# Side-chain replacements in a minibinder against TnpV

The starting design was a 66-residue, three-helix minibinder modelled against the TnpV protein from Bacillota.

Target sequence: MSEMTYRQAGDYQIPNLQLENEGEKPLGKYGRMRRAFLEQNNPMLLNDMILTESLFPHLWEIEETAKARVEFLMEQYLKDSPAPDKETQQMAWVQHMNSLKAQAEEVVMTELINS

Starting binder sequence: MTQRQEDLFSAGDPLYNLIKAMGLDELRREKLRRFRAAIDAGDDARAFAVVESLYLEVMRRWRAAQ

The two are predicted to dock like this:
Amino acid sequence: MSEMTYRQAGDYQIPNLQLENEGEKPLGKYGRMRRAFLEQNNPMLLNDMILTESLFPHLWEIEETAKARVEFLMEQYLKDSPAPDKETQQMAWVQHMNSLKAQAEEVVMTELINS
Amino acid sequence: MTQRQEDLFSAGDPLYNLIKAMGLDELRREKLRRFRAAIDAGDDARAFAVVESLYLEVMRRWRAAQ
Repeated sequence: MSEMTYRQAGDYQIPNLQLENEGEKPLGKYGRMRRAFLEQNNPMLLNDMILTESLFPHLWEIEETAKARVEFLMEQYLKDSPAPDKETQQMAWVQHMNSLKAQAEEVVMTELINS
Repeated sequence: MTQRQEDLFSAGDPLYNLIKAMGLDELRREKLRRFRAAIDAGDDARAFAVVESLYLEVMRRWRAAQ
């Protein structure tokens, strides 16, 4: 029994071969969002990164930069808009933190992930 | 981007895997040089043609080895 299957992409057929990857760091959500953006919006650049073997280094850099940027923005936003007391106003605290994080992530999506 | 371009570029991972499995890194690097030059020139049609030629050559060698 042959296990050779082919990927069909329009008129192009390519054998489905899997290479074993070892020791690869897992991507977080920002790296996965960046890959999805490239697949949907710049497949030619995605292919360049695949062929140059630079895709995962790029995605790691995006992941780490995005995390650091969100953390920095959160520090600044909390300085300007302090959170309510977590112990006595836990729900308000959660809502405040989620709101600020959404704002920080919107910036990071525009500046970095979807650029 | 044309539909053919989208189809080909969606198959980048399996094409790369086949290239590695067949030991064709020299071919990959040669075509990559031309691919990068086309991208740098903003010539999407030429970039597509280079990747298509890579695909065709890799598939030619694959079929000959079967």

The binder lay across two parts of the target. Its third helix sat against strands bearing target Tyr12, Ile14 and Pro15, while its second helix met a largely helical stretch from target Met44 to Glu53. Its first helix reached both regions.

All structures and effects described here are a structural model's predictions, plausible but untested by experiment. Each variant was built on and compared with the baseline, meaning the best design up to that point.

## 1. Glu52Arg

Glu52, in the binder's third helix, lay against target Tyr12 and hydrogen-bonded to it. The prediction was that if Glu52Arg were introduced, binding would weaken greatly.

The variant could not be placed on the target with confidence, so its contacts were unknown. A longer side chain of opposite charge probably could not reproduce the fit to the tyrosine. Glu52 was kept.

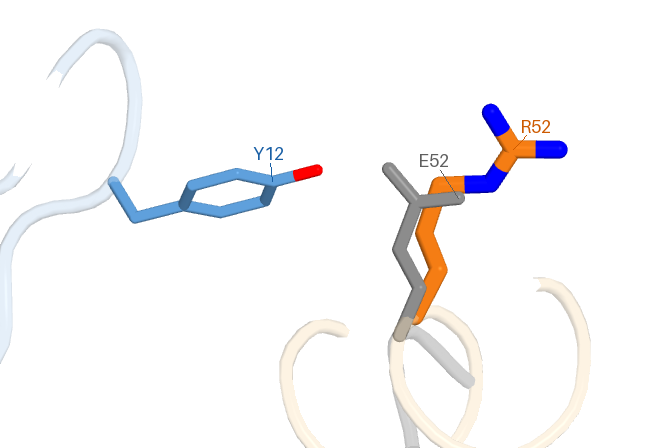
Glu52Arg is shown near target Tyr12 with the variant laid onto the baseline's pose, the old side chain in gray, the new one in orange and the target in blue. Dashes in these pictures mark polar contacts in a single prediction; only those that persist from model to model count as bonds in the text.

## 2. Arg28Lys

Arg28, in the binder's second helix, hydrogen-bonded to the backbone of target Leu51, formed a salt bridge with target Glu53 and rested against both. What Arg28Lys did to predicted binding was leave it much as it was.

Lysine lost the packing but made both polar interactions, suggesting that either long, positive side chain could serve here. The baseline did not change.

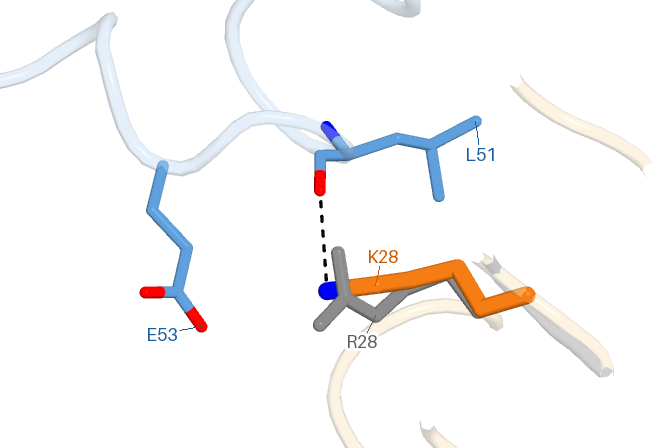
Arg28Lys is shown with target Leu51 and Glu53.

## 3. Asp7Trp

Asp7, in the binder's first helix, sat against target Ala9, Gly10 and Tyr12. With Asp7Trp present, the binder's hold was expected to loosen sharply.

No reliable bound arrangement emerged. The large indole ring may have needed more room than this turn between the target's strands allowed, and the replacement was dropped.

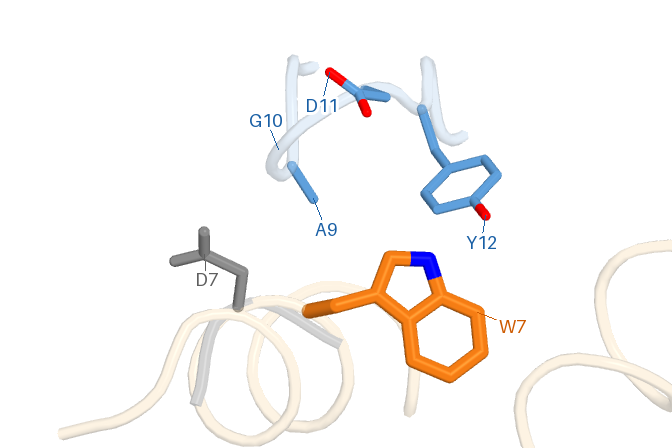
Asp7Trp is shown with target Ala9, Gly10, Asp11 and Tyr12.

## 4. Glu6Arg

Glu6, in the binder's first helix, had no consistent contact with the target. Versus the baseline, the Glu6Arg variant was predicted to be much the stronger binder.

Arg6 only grazed target Gln40, although binder Arg4 gained a salt bridge with target Asp11 and packing against target Tyr12. The direct contact hardly explained so large an effect; reversing the charge may have helped the helix settle against the target. This variant became the baseline.

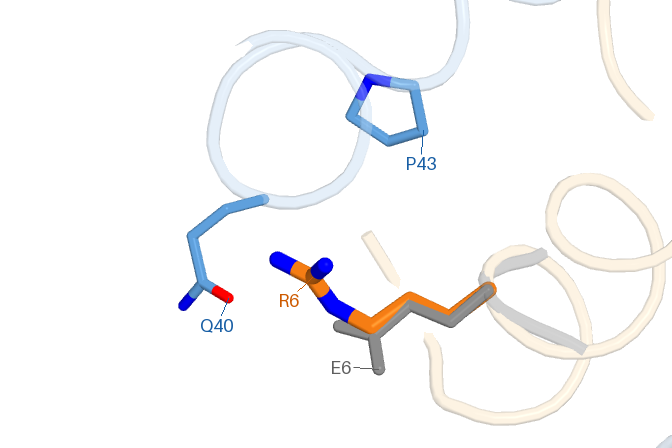
Glu6Arg is shown with target Gln40 and Pro43.

## 5. Tyr55Leu

Tyr55, in the binder's third helix, packed against target Tyr12 and Ile14 and hydrogen-bonded to the backbone of target Gln13. Modelling suggested that Tyr55Leu would render the binder far less potent at binding.

Leucine touched the same two side chains but could not make the backbone bond, and binder Arg4 lost its contacts with target Tyr12. Hydrophobic contact alone was apparently insufficient, so Tyr55 stayed.

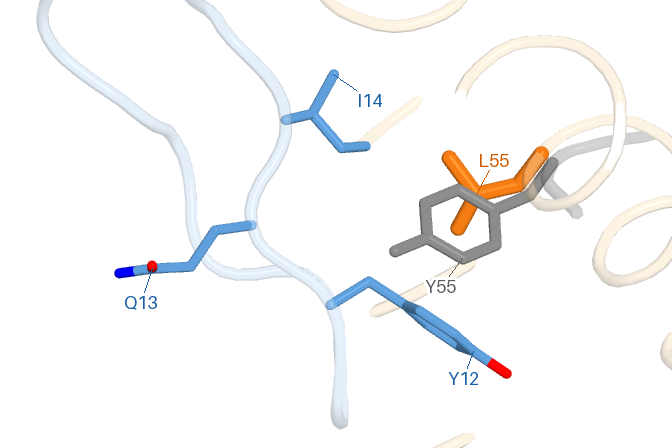
Tyr55Leu is shown with target Tyr12, Gln13 and Ile14.

## 6. Tyr55Ile

The same binder tyrosine, spanning target Tyr12 to Ile14, was next replaced with isoleucine. For this binder, Tyr55Ile was predicted to hinder binding severely.

The model gave no trustworthy placement. Like leucine, isoleucine lacks tyrosine's ring and hydroxyl, either of which may have mattered, and its branching near the backbone is less suited to a helix. It too was set aside.

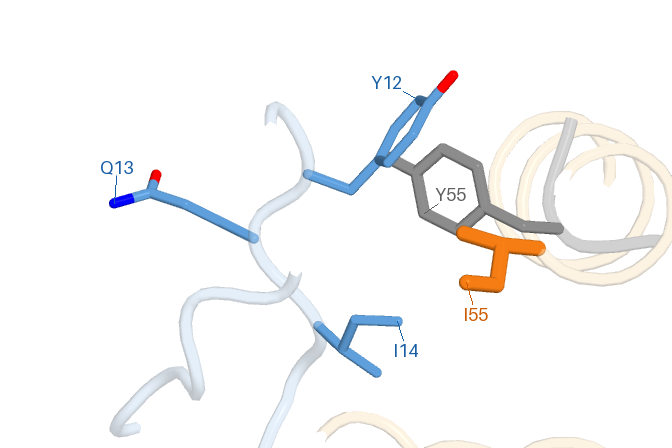
Tyr55Ile is shown with target Tyr12, Gln13 and Ile14.

## 7. Arg36Gln

Arg36, in the binder's second helix, formed a salt bridge with target Asp48. If Arg36Gln were introduced, binding was expected to stay about the same.

Glutamine hydrogen-bonded to that aspartate, so a neutral polar partner seemed an adequate substitute for a charged one. The baseline retained arginine.

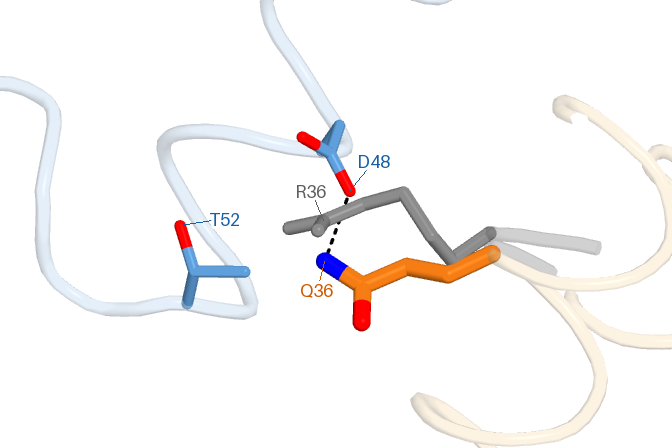
Arg36Gln is shown with target Asp48 and Thr52.

## 8. Phe48Tyr

In the baseline, Phe48 of the binder's third helix leaned on target Tyr12. What Phe48Tyr did to computed binding was leave it essentially unchanged.

The new tyrosine hydrogen-bonded to target Tyr12 in place of the packing. Polar groups give up water to form such bonds, which may explain the even trade. It was not carried forward.

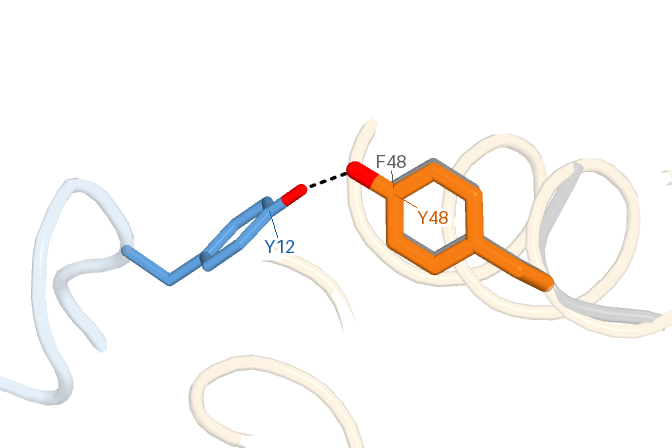
Phe48Tyr is shown with target Tyr12.

## 9. Ala11Leu

Ala11, in the binder's first helix, scarcely reached target Ala9 and Ile14. Provided Ala11Leu was present, the binder's hold was predicted to tighten.

Leucine packed against target Arg7, Ala9, Tyr12 and Ile14, and binder Leu15 and Leu18 also gained contact with that isoleucine. The larger hydrophobic side chain probably filled space over the strands that a methyl group had left open. Leu11 joined Arg6 in the baseline.

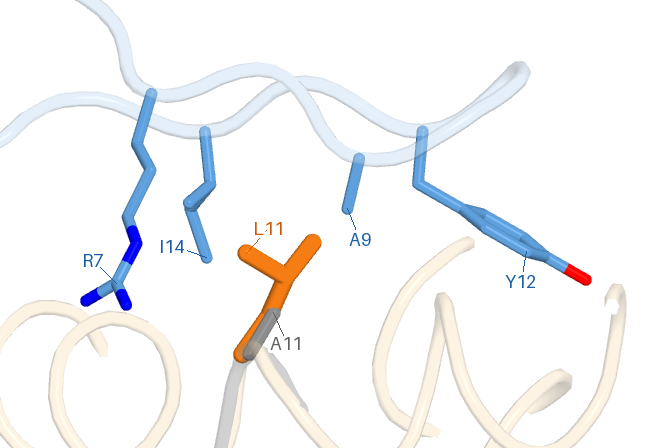
Ala11Leu is shown with target Arg7, Ala9, Tyr12 and Ile14.

## 10. Leu32Ala

Leu32, in the binder's second helix, touched target Leu51 and Thr52. Versus the baseline, the Leu32Ala variant was modelled as the stronger binder.

Alanine reached only target Leu51, and binder Phe35 lost its contact with that residue. These losses did not explain the gain, though a small, helix-favoring side chain may have eased crowding. Ala32 was carried forward.

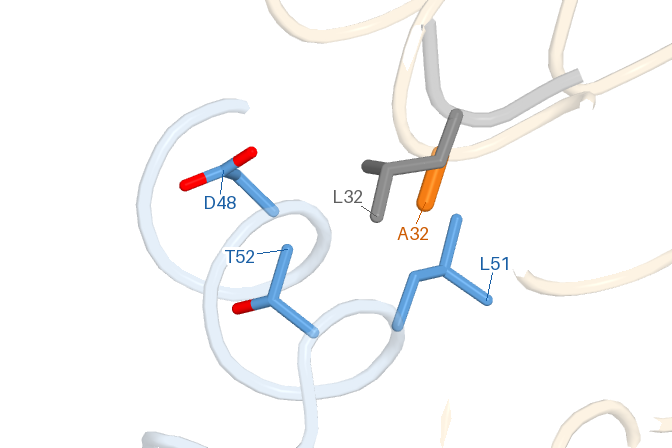
Leu32Ala is shown with target Asp48, Leu51 and Thr52.

## 11. Arg28Ile

Binder Arg28 still linked the backbone of target Leu51 with the charge of target Glu53. According to the model, Arg28Ile would render the binder less potent at binding.

Isoleucine rested on target Leu51 but made neither the hydrogen bond nor the salt bridge. Since lysine had kept both without penalty, these polar interactions probably mattered more than packing. Arg28 remained.

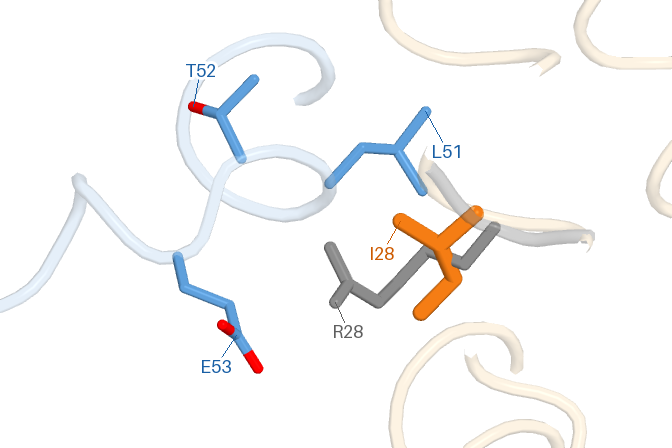
Arg28Ile is shown with target Leu51, Thr52 and Glu53.

## 12. Asp13Gln

Asp13, in the binder's first helix, formed a salt bridge with target Arg35. For this binder, Asp13Gln was predicted to be binding-neutral.

Glutamine hydrogen-bonded to the same arginine, suggesting that the negative charge was dispensable. The baseline stood.

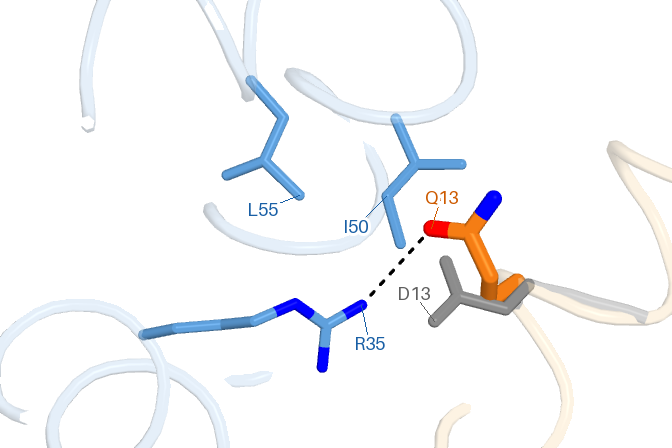
Asp13Gln is shown with target Arg35, Ile50 and Leu55.

## 13. Asp13Asn

Asp13Asn swapped the binder's charged partner for target Arg35 for an amide of similar size. If it were introduced, computed binding would remain roughly level.

Asparagine also hydrogen-bonded to the arginine, so the length of the amide side chain seemed to matter little. Asp13 was retained.

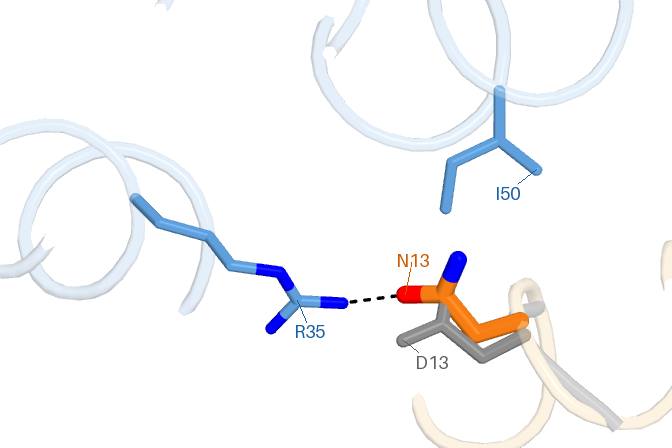
Asp13Asn is shown with target Arg35 and Ile50.

## 14. Phe9Asn

Phe9, in the binder's first helix, covered target Pro43, Met44 and Asn47, with a backbone hydrogen bond to the last. With Phe9Asn present, the binder's hold was expected to loosen.

Asparagine hydrogen-bonded to target Asn47 but lost all the ring's packing, and binder Arg6 lost a bond it had by then formed to the backbone of target Gln40. A small polar group was probably poor cover for this largely nonpolar patch. Phe9 stayed.

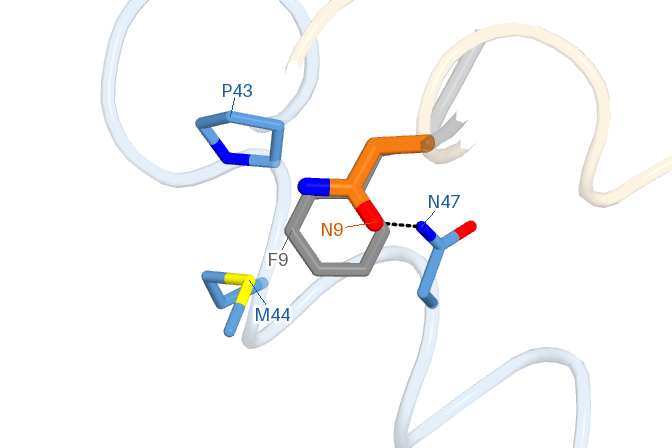
Phe9Asn is shown with target Pro43, Met44 and Asn47.

## 15. Asp7Asn

Binder Asp7 now lay against target Ala9 and Tyr12. Versus the baseline, the Asp7Asn variant was predicted to bind about equally well.

Asparagine preserved both contacts. Set beside the tryptophan result, this suggested that size mattered more than charge here. The replacement was not adopted.

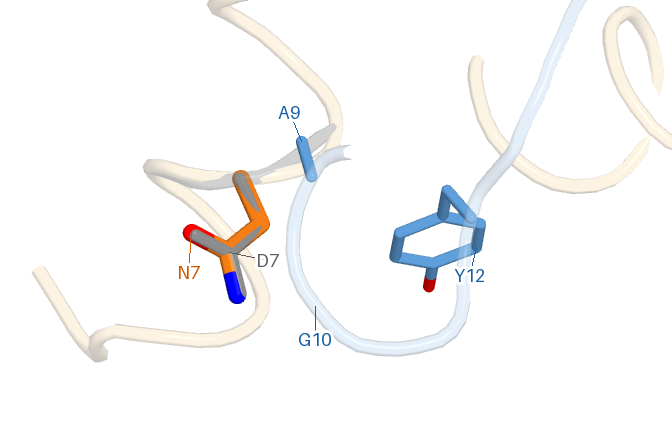
Asp7Asn is shown with target Ala9, Gly10 and Tyr12.

## 16. Lys20Gln

Lys20, in the binder's first helix, rested on target Leu19 and formed a salt bridge with target Glu53. Lys20Gln was expected to leave the binder about equally potent at binding.

Glutamine kept the leucine contact without the salt bridge. That bridge may have added little because binder Arg28 also paired with the glutamate. The baseline kept lysine.

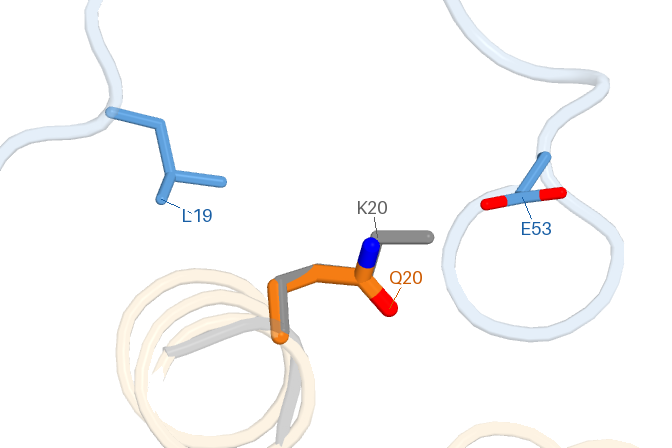
Lys20Gln is shown with target Leu19 and Glu53.

## 17. Leu8Ile

Leu8, in the binder's first helix, touched target Tyr12. For this binder, Leu8Ile was roughly neutral for modelled binding.

Isoleucine met the same ring, while binder Arg4 and Arg6 gave up some contact with the target. Either hydrophobic isomer appeared to fit, and Leu8 was left in place.

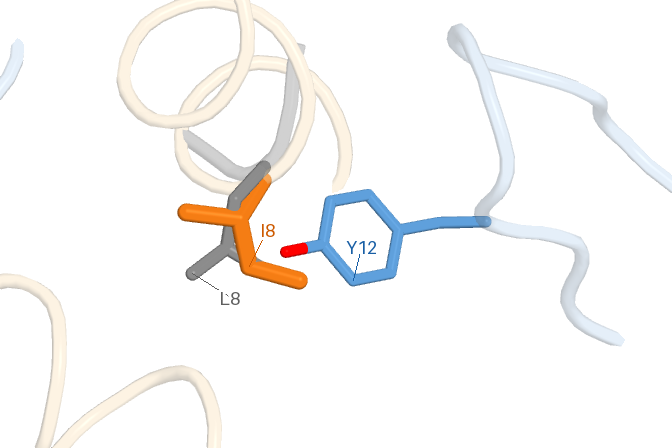
Leu8Ile is shown with target Tyr12.

## 18. Asp13Ile

Asp13Ile put a nonpolar side chain where the binder's aspartate paired with target Arg35. If it were introduced, binding was predicted to change little.

Isoleucine lost the arginine interaction and lay against target Ile50 instead. The packing may have offset the loss, or this position may simply have contributed little, as the amide variants also allowed. The baseline was unchanged.

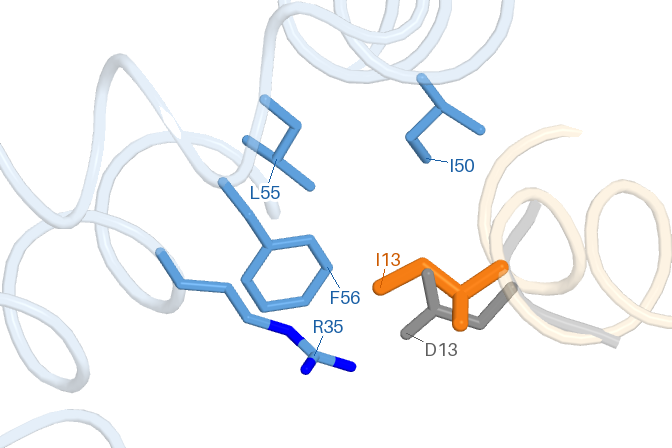
Asp13Ile is shown with target Arg35, Ile50, Leu55 and Phe56.

## 19. Arg36Ser

Binder Arg36 both packed against target Asp48 and formed a salt bridge with it. What Arg36Ser did to predicted binding was leave it about where it stood.

Serine hydrogen-bonded to the aspartate, and binder Ile39 gained packing against it. As with glutamine, a neutral hydrogen bond seemed sufficient. The replacement was not kept.

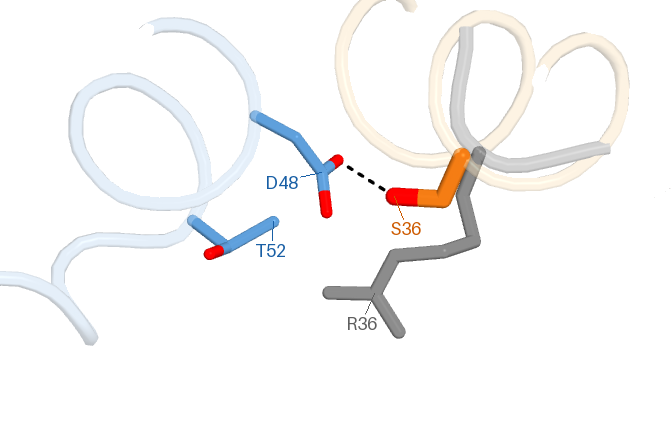
Arg36Ser is shown with target Asp48 and Thr52.

## The best design and what the predictions favor

The best design combined Glu6Arg, Ala11Leu and Leu32Ala. It had a confidently modelled interface and was predicted to bind far better than the starting design.

Final binder sequence: MTQRQRDLFSLGDPLYNLIKAMGLDELRREKARRFRAAIDAGDDARAFAVVESLYLEVMRRWRAAQ

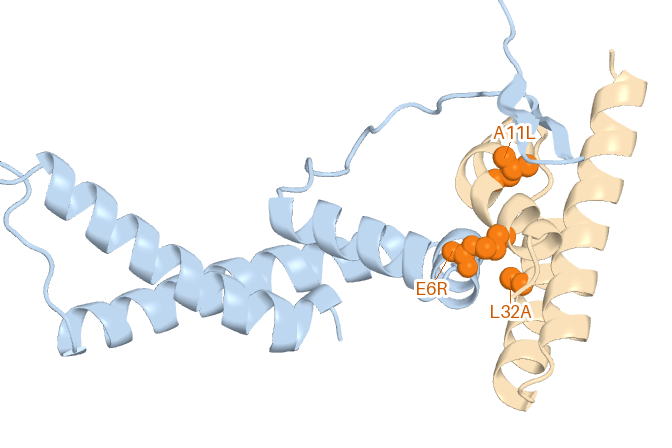
The whole final complex is shown with the target in pale blue, the binder in pale orange and the side chains from Glu6Arg, Ala11Leu and Leu32Ala as orange spheres.

Over the target's strands, the predictions favored hydrophobic coverage combined with specific hydrogen bonds. That meant leucine at binder position 11, glutamate at 52 facing target Tyr12, and tyrosine at 55 reaching the backbone of target Gln13.

Along the target's helical region, they favored phenylalanine at binder position 9 and a long, positive hydrogen-bond donor at 28 to engage target Leu51 and Glu53. They also preferred arginine to glutamate at binder position 6 and alanine to leucine at 32, for reasons the contacts left unclear.

The salt bridges from binder positions 13, 20 and 36 were individually dispensable in the model, and conservative replacements at 7, 8 and 48 made little difference. The predictions argued against a bulky ring at binder position 7, a small polar side chain at 9, arginine at 52, and aliphatic side chains that gave up the hydrogen bonds at 28 or 55.